Substitutions in a nanobody modelled against CutA

An aspartate, set in a loop directly after a tryptophan, marks the site considered here on the divalent-cation tolerance protein CutA from Actinomycetota. The binder was a 118-residue nanobody (VHH). All structures and outcomes described below were predicted by computation, and none was checked in an experiment.

Target sequence: MQVSTATPSKEQAVQLAQSVVKERLAAGAQIIGPVTSVFWHLGEFGTGEEWQLLLKTRAERYPDLEAHLIKHHPWDNPEIAAVPIIAGAEACLRWVSENTQPEA

Starting nanobody: QVQLQESGGGLVQPGGSLRLSCAASGFTISSYSISWVRQAPGEGREWVSSIVKNTGTTYYADSVKGRFTIARDNVKNTLYLLMDSLKSDDTAVYYCARAYSRPGYASWGQGTQVTVSS

Co-folded model of the target and the binder:
Amino acid sequence: MQVSTATPSKEQAVQLAQSVVKERLAAGAQIIGPVTSVFWHLGEFGTGEEWQLLLKTRAERYPDLEAHLIKHHPWDNPEIAAVPIIAGAEACLRWVSENTQPEA
Amino acid sequence: QVQLQESGGGLVQPGGSLRLSCAASGFTISSYSISWVRQAPGEGREWVSSIVKNTGTTYYADSVKGRFTIARDNVKNTLYLLMDSLKSDDTAVYYCARAYSRPGYASWGQGTQVTVSS
Repeated sequence: MQVSTATPSKEQAVQLAQSVVKERLAAGAQIIGPVTSVFWHLGEFGTGEEWQLLLKTRAERYPDLEAHLIKHHPWDNPEIAAVPIIAGAEACLRWVSENTQPEA
Repeated sequence: QVQLQESGGGLVQPGGSLRLSCAASGFTISSYSISWVRQAPGEGREWVSSIVKNTGTTYYADSVKGRFTIARDNVKNTLYLLMDSLKSDDTAVYYCARAYSRPGYASWGQGTQVTVSS
């Protein structure tokens, strides 16, 4: 799975990304930013700046990853969404699987 | 009604310290993620620090890490920003704000001015 979320600053994105990789909830994280976000928030139309996190994980790890993200996210109701990886290079997919095993 | 009120700003020399307060009313401060954000004259808003609801996980901008400490007093329903080793670059109006689900902030106070000059 590729899982996406966003934070309002690069520093928060880096700290959150480090936490999920250290816990082996994701094999890796990429941070993209700044990005312009256009949205409705609490009934108001807005434009803002955020940093997107792209995380790679196994489907079996996603519930724990989501729980960790919600627990540590700087927003109260963060955007967290997952898409399946329908194809990939075998070595890449293996790297994701090997690096998302819970520590014993 | 939800309100946030900042206080504790002032004029301080470089290397000095201040403690800012953010008094919350209309909601329980530990139930929401709260941020300190600052705005220097002619500049955009700059995020400074955040504390996550419930867990109290803290985040800091690189520009203030090691010098600033965010803290929450649930009895007084108040958020603090302890600022040490202040620099002229820290001169700004400081706001506390609730973050919900996007880079917009749900509530703002009037701000408190911090001026660092020799």

Residues were numbered sequentially along each chain, not by an antibody scheme. Each mutant was made from the running best and compared with it. At first this was the starting design, which had no reliably modelled position on CutA.

Y100F removed the hydroxyl from Tyr100 in the binder's CDR3, a residue whose contacts could not be assigned. Predicted binding was essentially unchanged, and the substitution was not kept. The mutant's placement was also uncertain, so it said little about the role of the hydroxyl.

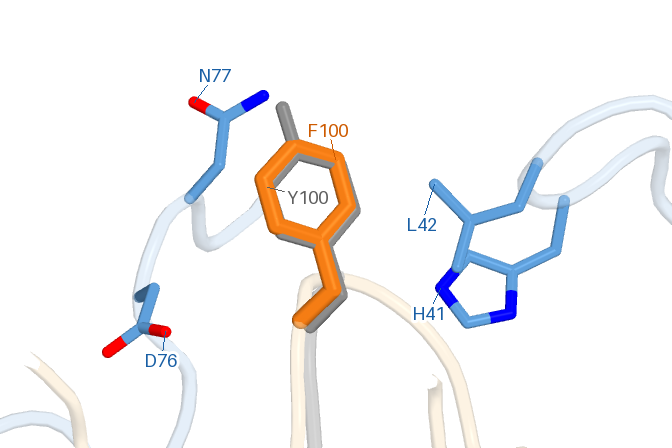
Y100F, with the old side chain in gray, the new one in orange, and target residues His41, Leu42, Asp76 and Asn77 in blue. Throughout, dashed lines are the polar contacts of just the one model drawn; the discussion ignores those that don't recur across predictions.

K53T+A99V replaced Lys53 in CDR2 with a short, neutral threonine and Ala99 in CDR3 with a branched valine. Neither original residue had defined contacts. The pair gave a poorer predicted binder and was dropped. Without a dependable complex, the loss of charge and the gain in bulk could not be told apart as causes.

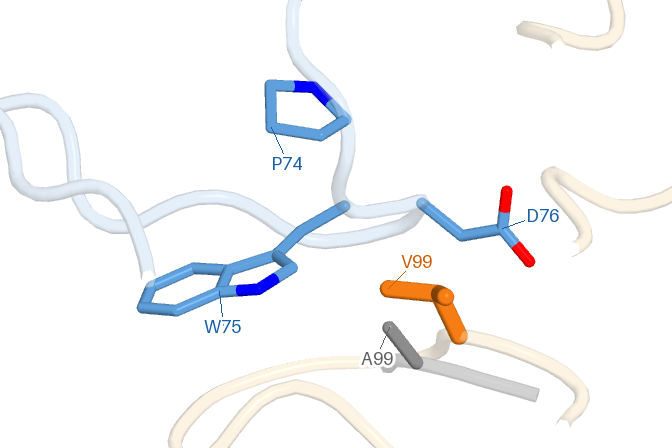
A99V with target residues Pro74, Trp75 and Asp76.

T58N exchanged CDR2 Thr58, whose partners were likewise unknown, for another small polar residue. The mutant was predicted to bind about as well as the running best, and threonine was retained. Asn58 only grazed target Gln15, consistent with a small effect.

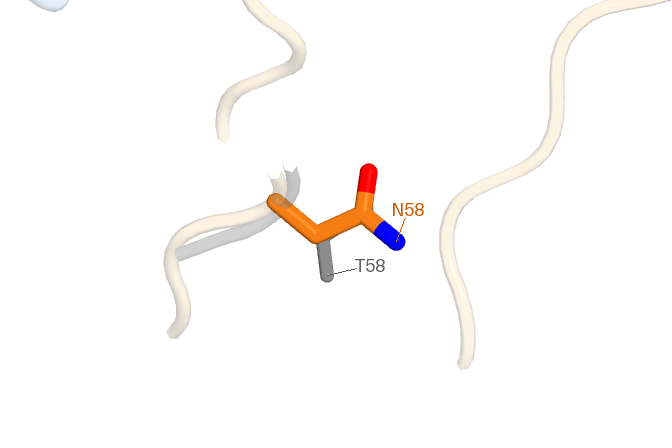
T58N, with no target residue near enough to be drawn.

S101Y put a large aromatic side chain in place of CDR3 Ser101, which had no assignable contacts. This made no appreciable difference to predicted binding and was not carried forward. The nanobody still lacked a settled position, leaving it unclear how the ring was accommodated.

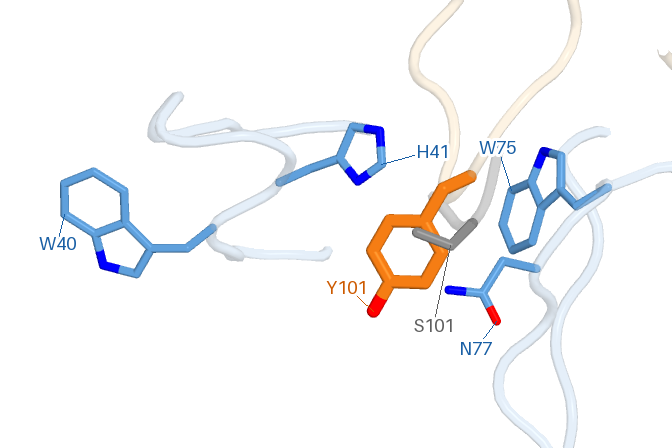
S101Y with target residues Trp40, His41, Trp75 and Asn77.

S101Y+R102Y combined that tyrosine with a second one at the neighbouring Arg102, also without defined partners. The double mutant was predicted to bind more weakly and was set aside. It yielded no trustworthy contacts, but because S101Y alone had been neutral, the comparison pointed to the replacement of the arginine, at least beside Tyr101.

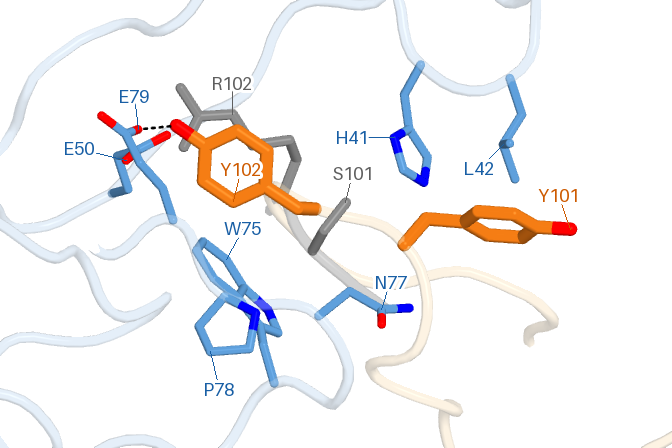
S101Y+R102Y with target residues including His41, Glu50, Trp75 and Glu79.

S33R introduced a long, positively charged side chain at Ser33 in CDR1, where the starting contacts were unresolved. The result was a poorer predicted binder, so serine stayed. Arginine may have been too large for the position, although the mutant could not be placed well enough to show this.

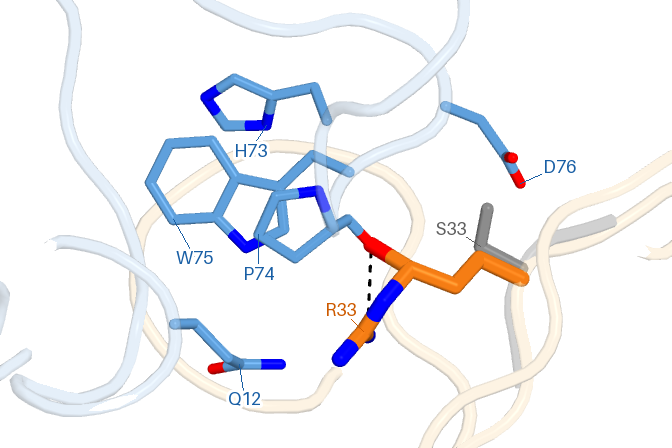
S33R with target residues Gln12, His73, Pro74, Trp75 and Asp76.

Y32I+P103A changed CDR1 Tyr32 to a smaller aliphatic residue and CDR3 Pro103 to alanine. Neither had established contacts beforehand. This mutant was a far better predicted binder and became the running best. In the now defined complex, Ala103 lay against target Phe39, Gly48 and Glu50 and hydrogen-bonded to Glu50 through its backbone, while Ile32 made only marginal contact with target Asp76. Replacing proline frees a backbone NH and relaxes the loop, which may have helped CDR3 settle on the target. Removing the Tyr32 ring may also have relieved crowding, and neither substitution was tested alone.

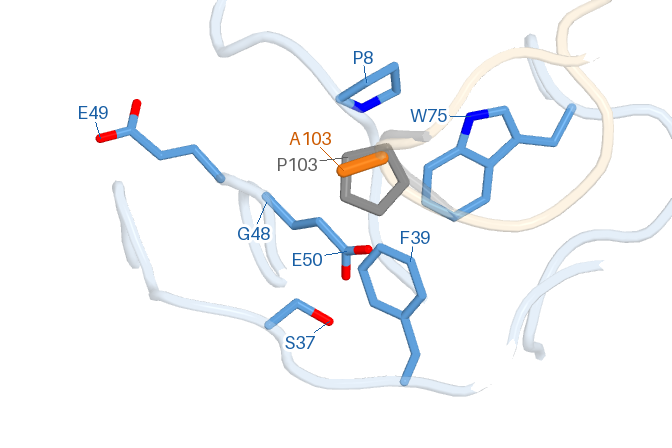
P103A with target residues including Phe39, Gly48, Glu50 and Trp75.

Y59S shortened Tyr59 in CDR2, which had rested against target Gln12, Gln15 and Pro74 and hydrogen-bonded to the backbone of His72. The mutant was predicted to bind far more weakly and was discarded. It no longer had a reliable position on CutA. Serine has a hydroxyl but neither the reach nor the flat surface of tyrosine, so it probably could not span the gap between the target's helix and loop.

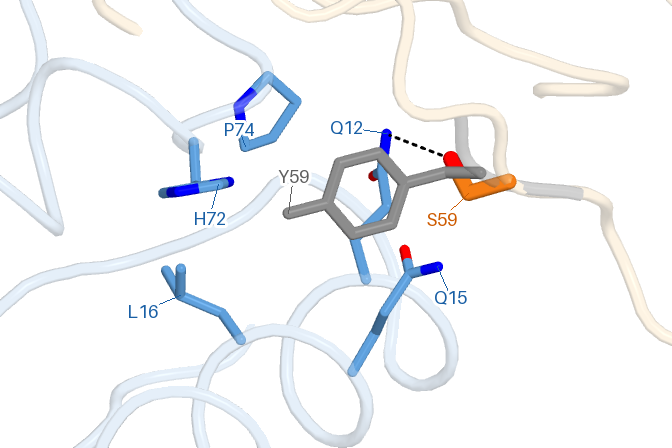
Y59S with target residues Gln12, Gln15, Leu16, His72 and Pro74.

K53R preserved the positive charge of binder Lys53, which had packed against target Asp76 and hydrogen-bonded to its backbone. With arginine the nanobody was predicted to bind more tightly, and the substitution joined Y32I+P103A in the running best. Arg53 kept both contacts and added a salt bridge to Asp76. Its broad guanidinium group, with several hydrogen-bond donors, appeared able to engage the backbone and the carboxylate at once.

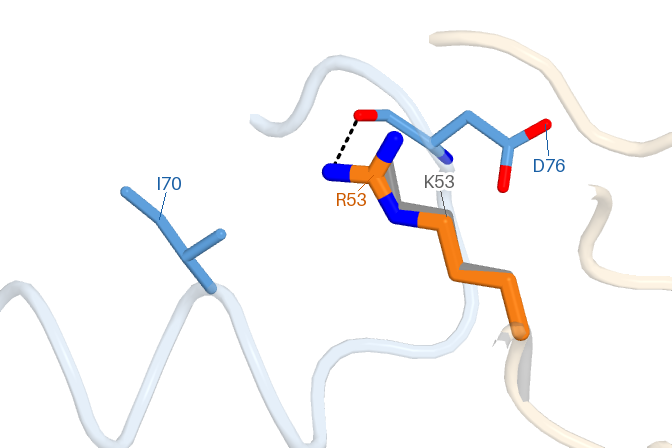
K53R with target residues Ile70 and Asp76.

R53H placed an imidazole at the same position, where arginine had supplied packing, a hydrogen bond and a salt bridge to target Asp76. This was a much poorer predicted binder, and Arg53 was kept. No dependable complex was obtained. Histidine is shorter and mostly uncharged near neutral pH, so it probably lacked both the reach and the charge to pair with the aspartate.

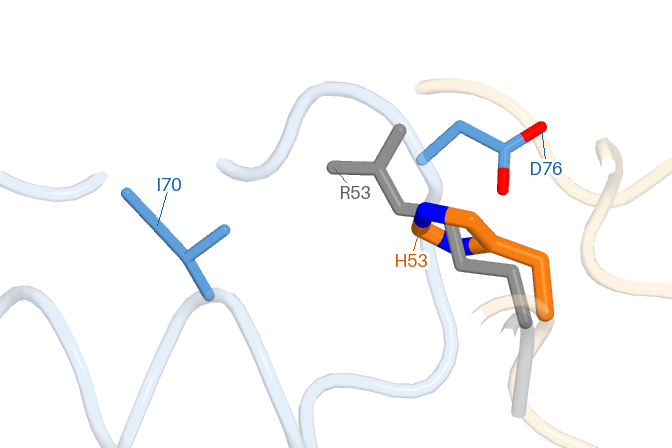
R53H with target residues Ile70 and Asp76.

A106S added a hydroxyl to CDR3 Ala106, which had made no persistent contact with CutA. The mutant was predicted to bind far more tightly and became the running best. Ser106 had no persistent target contact either, so the contacts did not explain the gain. An indirect effect on the shape of CDR3 was possible but was not demonstrated.

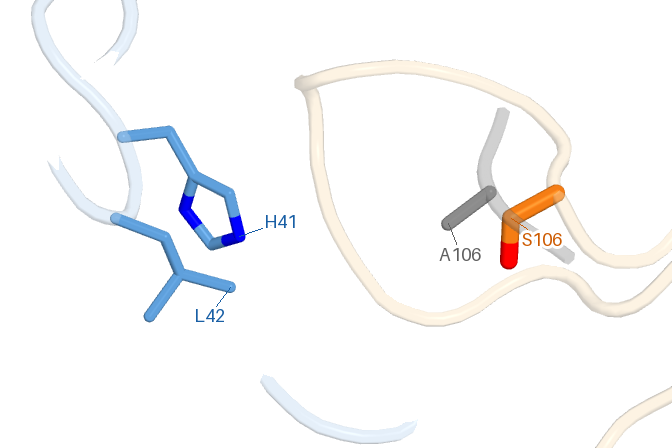
A106S with target residues His41 and Leu42.

R102N substituted a short, neutral amide for CDR3 Arg102, which had lain against target Phe39, Trp75 and Glu79 and formed salt bridges with Glu50 and Glu79. Predicted binding was much weaker, and the substitution was rejected. Asn102 merely brushed target Ser37, Phe39, Glu50 and Trp75. This aromatic and acidic patch seemed to suit a side chain long enough to pack along the rings and charged enough to pair with the glutamates. The earlier loss with S101Y+R102Y fitted that reading, since tyrosine offers bulk without charge.

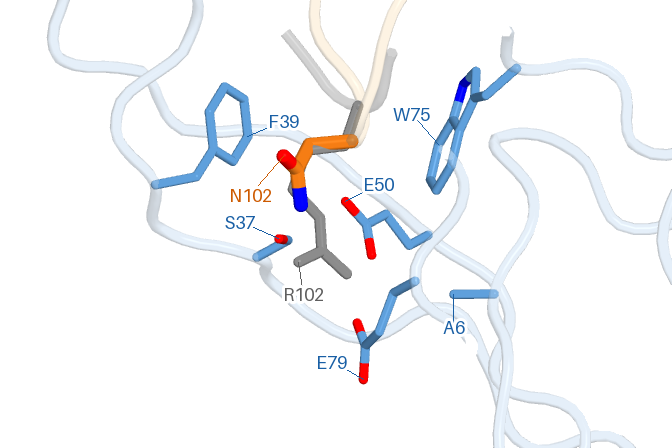
R102N with target residues Ala6, Ser37, Phe39, Glu50, Trp75 and Glu79.

Y100R replaced binder Tyr100, which in the running best packed against target His41, Asp76 and Asn77 and made backbone-to-backbone hydrogen bonds with the latter two. The mutant was a poorer predicted binder and was not retained. Arg100 preserved the backbone bonds but lost the packing. The ring therefore seemed more useful here than another positive charge. The neutral result for Y100F agreed, although it came from the poorly defined starting complex.

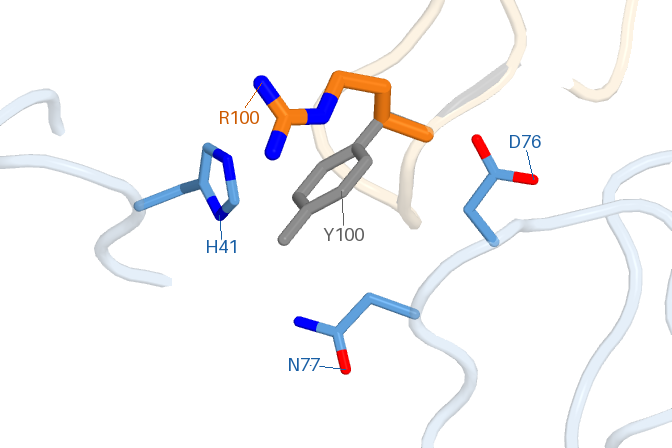
Y100R with target residues His41, Asp76 and Asn77.

R53E reversed the charge of binder Arg53, the salt-bridge partner of target Asp76. The nanobody was then predicted to bind far more weakly, and the running best stood. Glu53 brought a negative charge close to Asp76. Elsewhere, binder Ser50 lost its hydrogen bond to target Gln12, and binder Val52 came away from His72 and His73. New contacts from binder Ser101 to target Asn77 and from binder Ala103 to target Glu50 did not compensate. Repulsion between the carboxylates plausibly displaced CDR2.

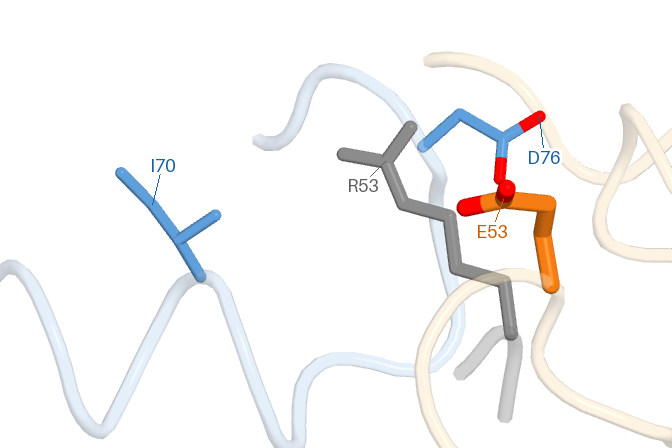
R53E with target residues Ile70 and Asp76.

V52Q+R53Y altered two adjacent CDR2 residues: Val52, which had sat against target His72 and His73, and Arg53, which had engaged Asp76. Together they gave a far poorer predicted binder, and neither was kept. Gln52 hydrogen-bonded to the backbone of target Ile70 and touched Lys71, while Tyr53 contacted Asp76 without the hydrogen bond or salt bridge. Binder Ile32, Tyr59 and Tyr60 gained contacts with target Asp76, His72 and Gln15, respectively, but binder Trp47 lost Ser9 and binder Thr55 lost its hydrogen bond to Lys71 and its packing against His72. Losing the positive charge was a likely contributor, given the other mutants at position 53, but the share due to V52Q remained unknown.

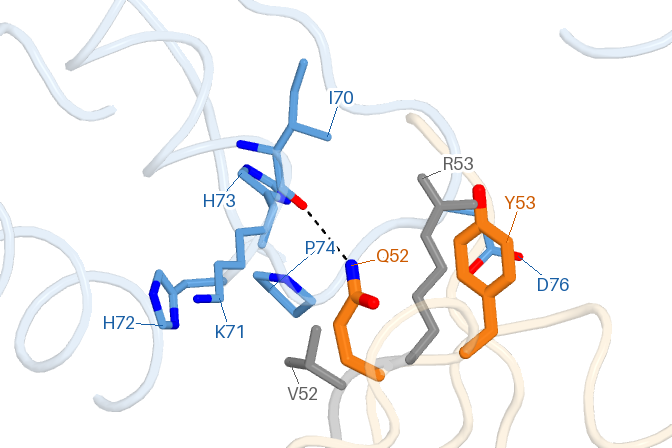
V52Q+R53Y with target residues Ile70, Lys71, His72, His73, Pro74 and Asp76.

S33N+S101G replaced two binder serines. Ser33 had hydrogen-bonded to target Asp76 through both backbone and side chain, and Ser101 had bonded to target His41 through its hydroxyl and to Trp75 through its backbone. This mutant was predicted to bind much more weakly and was dropped. Asn33 still bonded to Asp76 and also reached Pro74 and the Trp75 backbone, whereas Gly101 scarcely met His41 and Trp75. Binder Tyr59 lost contact with Pro74, and the backbone bonds from binder Ala99 to Asp76 and from Tyr100 to Asn77 disappeared. Extra bulk at position 33, extra flexibility at 101, or both may have disturbed the pairing of CDR3 with the target loop.

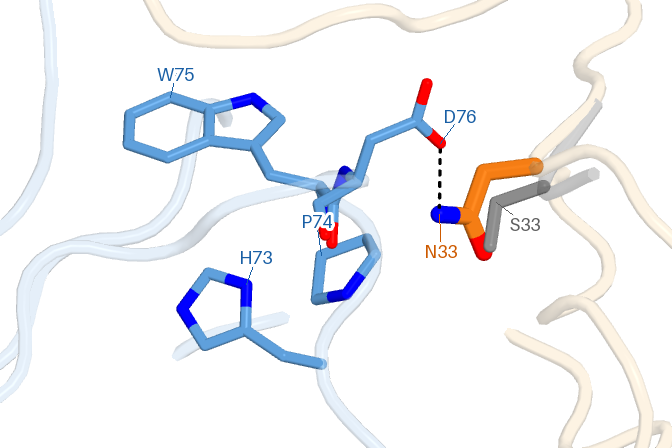
S33N with target residues His73, Pro74, Trp75 and Asp76.

The best design overall carried Y32I+K53R+P103A+A106S. It was a far better predicted binder than the starting nanobody, and its interface was modelled with confidence.

Final nanobody: QVQLQESGGGLVQPGGSLRLSCAASGFTISSISISWVRQAPGEGREWVSSIVRNTGTTYYADSVKGRFTIARDNVKNTLYLLMDSLKSDDTAVYYCARAYSRAGYSSWGQGTQVTVSS

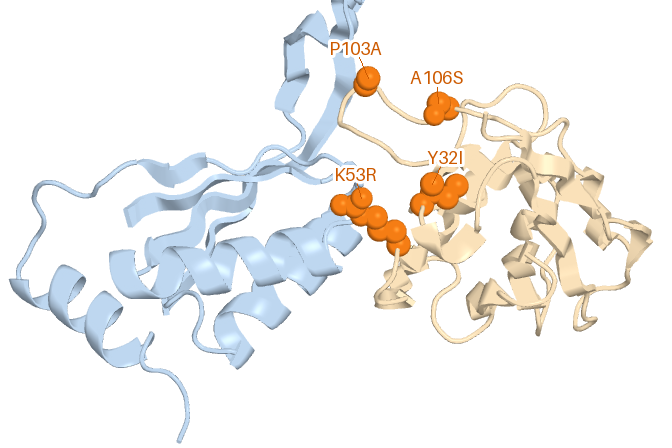
The final complex, with CutA in pale blue, the nanobody in pale orange, and the side chains that differ from the start as orange spheres.

Taken together, the predictions favored a binder that surrounded target Asp76. In the final design, Arg53 and Arg98 formed salt bridges with it, Ser33 hydrogen-bonded to it, and the backbones of Ala99 and Tyr100 paired with its loop. Arginine was the best residue tried at position 53, ahead of lysine, and was also favored at 102, facing target Phe39, Trp75, Glu50 and Glu79. Tyrosine was preferred at 59 and an aromatic ring at 100. Binder Val52, Thr55 and Thr57 gathered around target His72, Trp47 and Ser50 met Gln12, and Ser101 bonded to His41, although these contacts were not tested singly in the defined complex.

The predictions also favored Ser106 and the pair Ile32 and Ala103, for reasons that direct contacts explained poorly. In the final model, Ala103 lay against target His41 and no longer bonded to Glu50. The changes to avoid were histidine or an acidic residue at binder position 53, a short side chain at 59 or 102, and loss of the ring at 100. With less certainty, the predictions also argued against anything larger than serine at 33.